Scientist: How does a binder grip a surface where acidic side chains sit among small alanines and exposed loop backbone? That is the problem at this site on a bacterial RidA family protein.

The target sequence is: MADIHHPLKARPKGARQHATAGPYSPVLEVDATRLVVISGQVAVDMSGAVVGSTIEEQTRATLENCAAQMASADCTLGDVFKVNIYLTDLAQWTRFNTVYEEMMPEPLPVRTAVQAVLLPGFLVEIEMWAVKSKD

The starting minibinder is: GSLERAIRIVLKKARSRRAYLKGNPKGRRAVRKAARKAIKALRDFARKNKGKKILFMATFRFTNNKGKKKAEVLAFPLRAPLNGNQ

In silico complex, binder last:
Amino acid sequence: MADIHHPLKARPKGARQHATAGPYSPVLEVDATRLVVISGQVAVDMSGAVVGSTIEEQTRATLENCAAQMASADCTLGDVFKVNIYLTDLAQWTRFNTVYEEMMPEPLPVRTAVQAVLLPGFLVEIEMWAVKSKD
Amino acid sequence: GSLERAIRIVLKKARSRRAYLKGNPKGRRAVRKAARKAIKALRDFARKNKGKKILFMATFRFTNNKGKKKAEVLAFPLRAPLNGNQ
Repeated sequence: MADIHHPLKARPKGARQHATAGPYSPVLEVDATRLVVISGQVAVDMSGAVVGSTIEEQTRATLENCAAQMASADCTLGDVFKVNIYLTDLAQWTRFNTVYEEMMPEPLPVRTAVQAVLLPGFLVEIEMWAVKSKD
Repeated sequence: GSLERAIRIVLKKARSRRAYLKGNPKGRRAVRKAARKAIKALRDFARKNKGKKILFMATFRFTNNKGKKKAEVLAFPLRAPLNGNQ
């Protein structure tokens, strides 16, 4: 199956992935000429108020905040190669993944997700690493 | 400047997704429609916010070849142009 092309990140042909794997790449080769790394994002607006009360709402707001931060360095979510996800409640994993898969462009980043305690009011926090060309 | 770059990014994304959706005419039409909608919204938003440094968000909605619905978001930091003749 052909993947969407990105000039700086690609799944190697020999990469293996189990049949029920979620929306992530198992391996990416990255031509890391310039890295863009953002702090973990949460579901806040510019005033610092929490946005959304459900995991779906907060995942959407958090990914929009990630996209906004990446845009400051002329990157999109499509340039992201690594995502770290911190959820307060893994029972919400499937609901989180539904929004994540909907919003994240292919080729999908490699990903790690764990349960963690977050600051009050937040259900999810997402850190991302992207690559851009020097030119 | 920044509006022209945002339009180029939208068009590049549309070309990439239409190529990926070879053999899926409904999906290819949805991507083209999403691109046209995004470009119109970019121009309207930039005009409405002249002289401001603003963040514009566009969403590309389509169904991929695996039947998954996508709502891929792009963010654009725009400096809405003042009157271009000034």

Colleague: The structures and binding effects we discuss are all computed predictions, not experimental measurements. Each step makes swaps in the binder and is compared with the reference, the best design so far.

Scientist: Take K69N, in strand 2, where the lysine grazes target E102. Is predicted binding stronger or weaker?

Colleague: Much weaker, so the start remains the reference. The variant has no reliable modelled placement, which such a marginal contact doesn't explain.

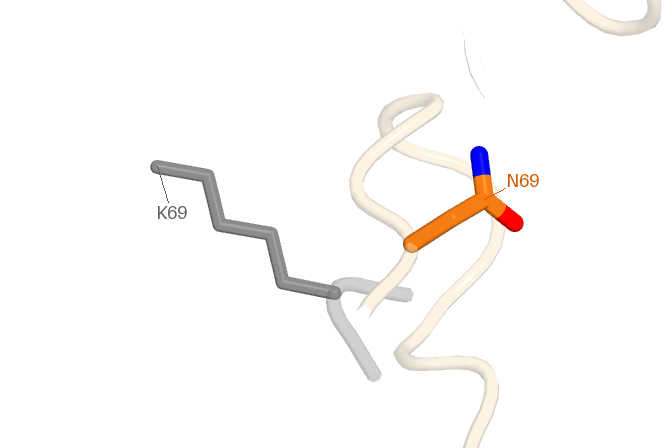
K69N is laid onto the earlier design's pose, with the old side chain gray and the new one orange; target residues, blue in close-ups, are too distant to appear. Only one of the repeated predictions is pictured each time, with dashes for its possible hydrogen bonds; the text follows the consensus of the predictions, so the two can differ.

Scientist: P77S replaces a strand 2 proline resting on target A71. Would I be right to expect poorer binding?

Colleague: No, predicted binding is stronger, and this becomes the reference. Serine keeps that contact. Binder M57 gains target A68 and binder K68 forms a salt bridge with target E101, though binder V73 leaves target M103. Removing proline may let the strand settle differently.

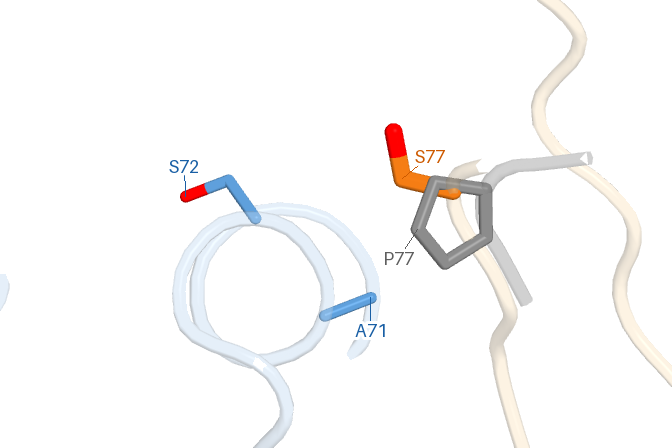
P77S is shown with target A71 and S72.

Scientist: Suppose I introduce N64D/E72R. N64, in strand 1, has no persistent target contact, while E72, in strand 2, lies against target P105. What happens?

Colleague: Predicted binding falls sharply, and neither swap is kept. No dependable complex emerges. Both swaps alter charge, and either could be responsible.

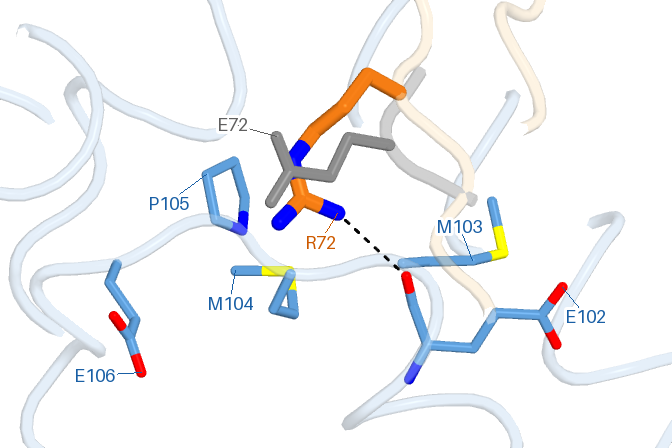
E72R is shown with target residues E102 through E106.

Scientist: E72A/F76M trims that same glutamate beside target P105 and replaces a strand 2 phenylalanine that brushes target A71. Stronger or weaker?

Colleague: Far weaker in the prediction, so the reference stands. The binder's placement is again uncertain. Alanine may be too short to cover the target loop, but F76M confounds that reading.

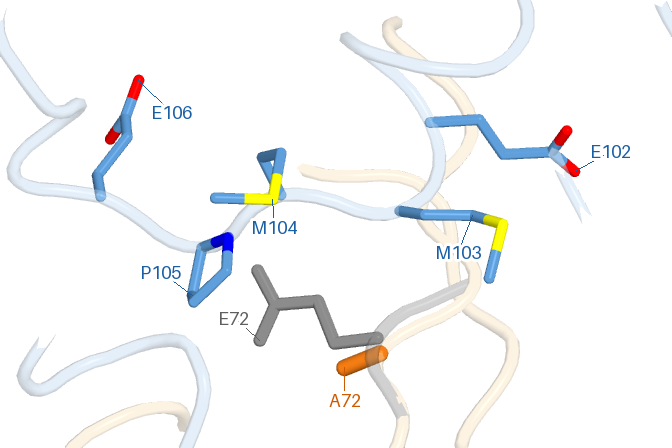
E72A is shown beside target E102 through E106.

Scientist: Y20N replaces a helix 1 tyrosine that touches target M1 and I4 and hydrogen-bonds to target E106. Does binding suffer, in your view?

Colleague: No, it is predicted to improve, and Y20N is carried forward. Asparagine retains only the I4 contact, while binder G1 gains a backbone hydrogen bond to target D74. The local contacts don't explain the gain.

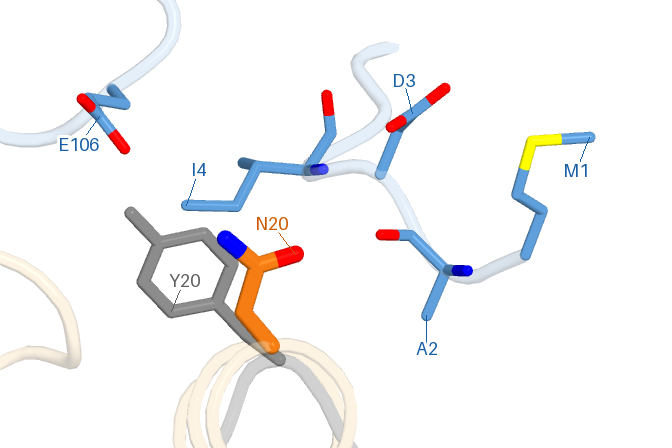
Y20N is shown with target M1 through I4 and E106.

Scientist: What happens if I make A75I, where the strand 2 alanine sits against target A67?

Colleague: Predicted binding drops steeply, so alanine stays. Isoleucine reaches target A67, A68 and A71, but binder G1 and R5 lose target D74, and binder R17 loses target I4. Extra bulk against this helix probably pushes other parts of the interface apart.

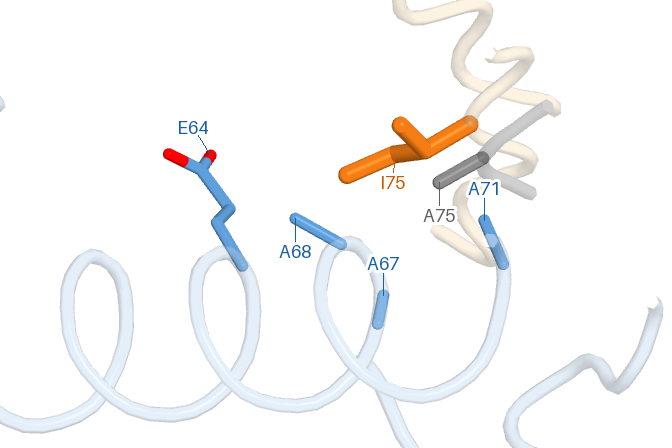
A75I is shown with target E64, A67, A68 and A71.

Scientist: K12R changes a helix 1 lysine with no lasting target contact. Which word fits, stronger or weaker?

Colleague: Weaker, as modelled, and the reference is unchanged. Arginine finds no steady partner either. Binder G1 and R5 lose target D74, and binder R17 loses target I4, though why is unclear.

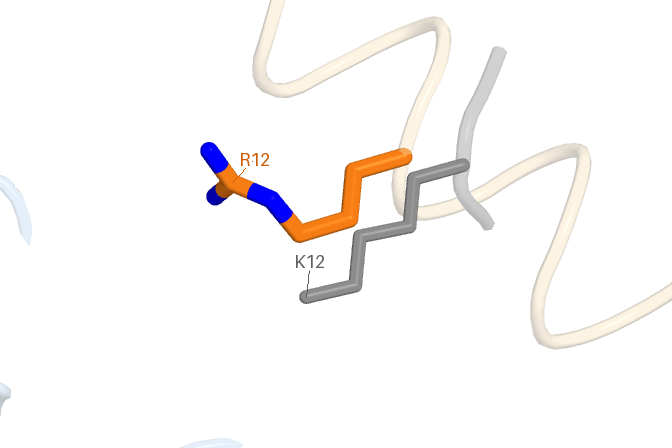
K12R is shown with no target residue near enough to draw.

Scientist: In K13F/F76V, the helix 1 lysine skims target P105 and the strand 2 phenylalanine skims target A71. Is it fair to expect poorer binding?

Colleague: No, predicted binding is far stronger, and both swaps enter the reference. F13 nestles against target T76 and P105, while V76 remains peripheral. Binder I9 gains target D74, and binder N20 hydrogen-bonds to the backbone of target H5 and E106, although the binder's G1 bond and R17's contact with target I4 disappear. The ring plausibly helps by covering nonpolar surface, but neither swap is tested alone.

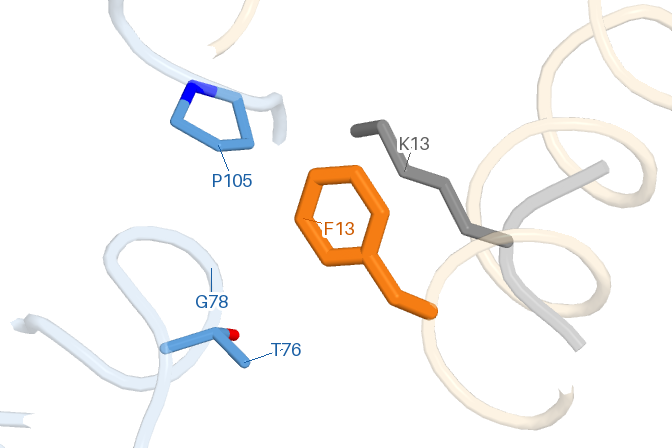
K13F is shown with target T76, G78 and P105.

Scientist: Say I introduce R17I/E72I. R17, in helix 1, hydrogen-bonds to the backbone of target E106, and binder E72 now lies along target M103, M104 and P105. What follows?

Colleague: Predicted binding decreases, so both are dropped. I17 has no stable contact, and I72 keeps only M104 and P105. Binder F13, M57 and V73 lose target P105, A68 and M103, respectively. Isoleucine's side chain cannot replace arginine's hydrogen bond, which may account for part of the loss.

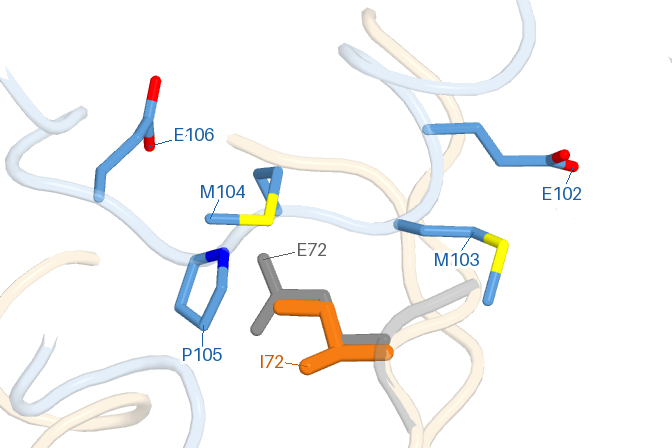
E72I is shown with target E102 through E106.

Scientist: K12R/V73P pairs the swap at that unengaged helix 1 lysine with one in strand 2, where valine touches target E64 and M103. Stronger or weaker?

Colleague: Stronger, by prediction, and the pair joins the reference. R12 now forms a salt bridge with target D79 and hydrogen-bonds to the backbone of target D74. P73 fits against target L77 and M103, while binder M57 loses target A68. Since K12R alone was unfavorable in an earlier reference, proline or the intervening swaps may position arginine to reach its partners.

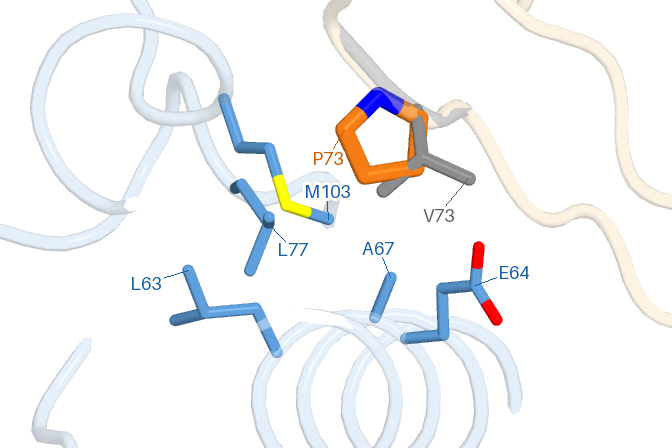
V73P is shown with target L63, E64, A67, L77 and M103.

Scientist: S16Y enlarges a helix 1 serine that just reaches target H5. Would you say it binds more poorly?

Colleague: No, predicted binding is comparable, and serine stays. Tyrosine lies against target H6 and P7, but that extra contact apparently adds little.

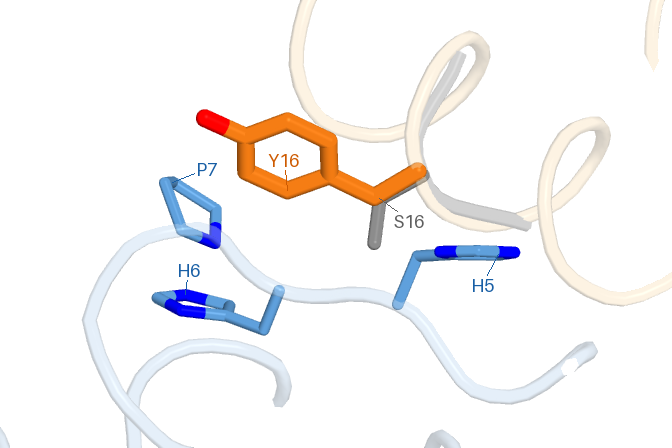
S16Y is shown with target H5, H6 and P7.

Scientist: What if I introduce E72L, replacing the glutamate along target M103, M104 and P105?

Colleague: Predicted binding stays put, as does the reference. Leucine touches the same three residues, suggesting that this position supplies packing and doesn't need a negative charge.

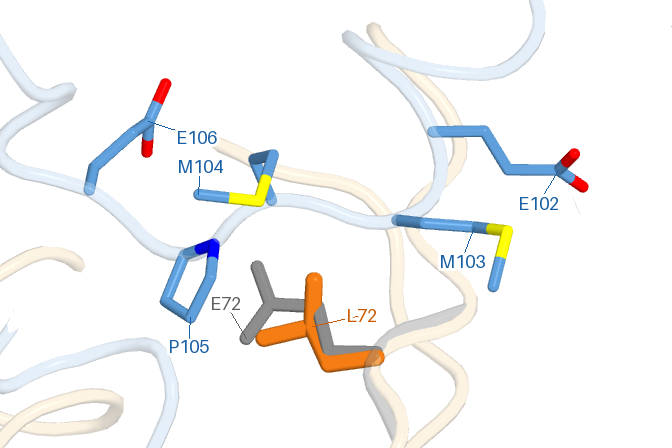
E72L is shown alongside target E102 through E106.

Scientist: L55V/E72K shortens a strand 1 leucine resting on target A68 and reverses the charge beside target M103 through P105. Stronger or weaker?

Colleague: Much weaker, as computed, and neither is retained. No trustworthy bound arrangement appears. Both variants with a positive residue at binder position 72 fare badly, hinting that it is unsuitable, but each carries a second swap.

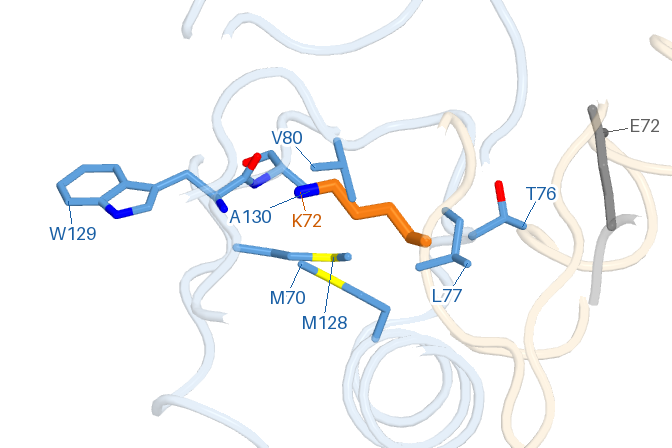
E72K is laid onto the earlier design's pose, with target M70, T76, L77, V80 and M128 through A130.

Scientist: In N20Q/M57P, the helix 1 asparagine hydrogen-bonds to the backbone of target E106, and the strand 1 methionine touches target E64. Am I right to expect poorer binding?

Colleague: Yes, that is the prediction, so the reference holds. Q20 keeps the bond and adds packing against target I4 and E106, but P57 disengages. Binder S77 loses target A71, while binder R5 gains target D74. Proline may distort strand 1, though its effect isn't isolated.

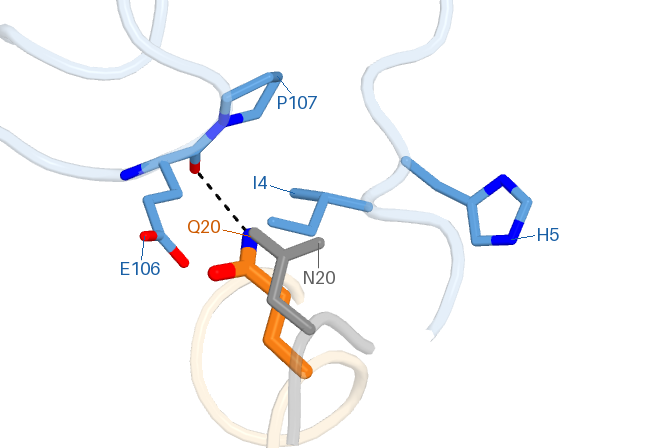
N20Q is shown with target I4, H5, E106 and P107.

Scientist: Suppose I make L55I, at the strand 1 leucine against target A68. What does binding do?

Colleague: It is predicted to stay about level, and leucine remains. Isoleucine preserves the contact, so a similarly sized nonpolar side chain seems sufficient.

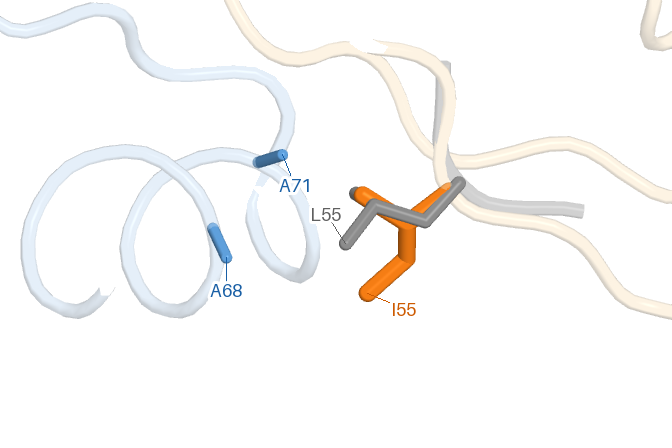
L55I is shown with target A68 and A71.

Scientist: L55D/M57K puts charges at the strand 1 positions touching target A68 and E64. Stronger or weaker?

Colleague: Weaker in the prediction, so neither is kept. Both new residues lack steady contacts, and binder S77 loses target A71, although binder R5 gains target D74. Lysine forms no salt bridge with target E64, and this helix face probably prefers nonpolar partners.

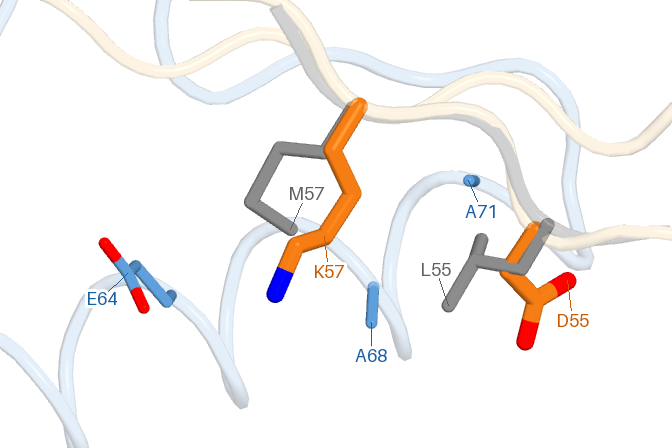
L55D/M57K is shown with target E64, A68 and A71.

Scientist: Which design comes out best overall?

Colleague: The one carrying K12R/K13F/Y20N/V73P/F76V/S77 in place of the starting proline. It has a confidently modelled interface and far stronger predicted binding than the start.

Its sequence is: GSLERAIRIVLRFARSRRANLKGNPKGRRAVRKAARKAIKALRDFARKNKGKKILFMATFRFTNNKGKKKAEPLAVSLRAPLNGNQ

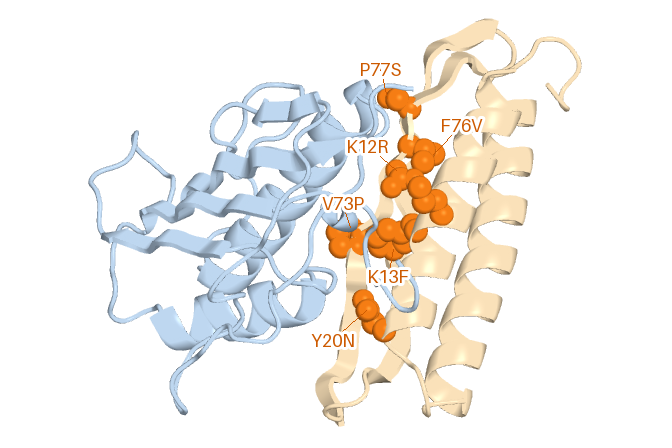
The whole final complex shows the target in pale blue and the binder in pale orange, with side chains that differ from the start as orange spheres.

Scientist: So what does this target want from a binder?

Colleague: On helix 1, the predictions favor an aromatic F13 against target T76 and P105, and hydrogen-bond donors, R17 and N20, for the backbone of target E106. Binder R5 and R12 pair with target D74 and D79, though R12 engages only in a suitable setting.

On strand 2, binder K70 and A71 hydrogen-bond to the target backbone at E101, M104 and E102. The favored designs have glutamate or leucine at 72 along target M103 through P105, proline at 73 against target L77 and M103, a small alanine at 75 and serine at 77. Strand 1 supplies nonpolar packing, with leucine or isoleucine at 55 and methionine at 57.

The predictions disfavor bulk at binder position 75 and asparagine at 69. Less certainly, because those swaps come in pairs, they disfavor charges at 55 and 57, proline at 57, loss of R17, and alanine or a positive charge at 72.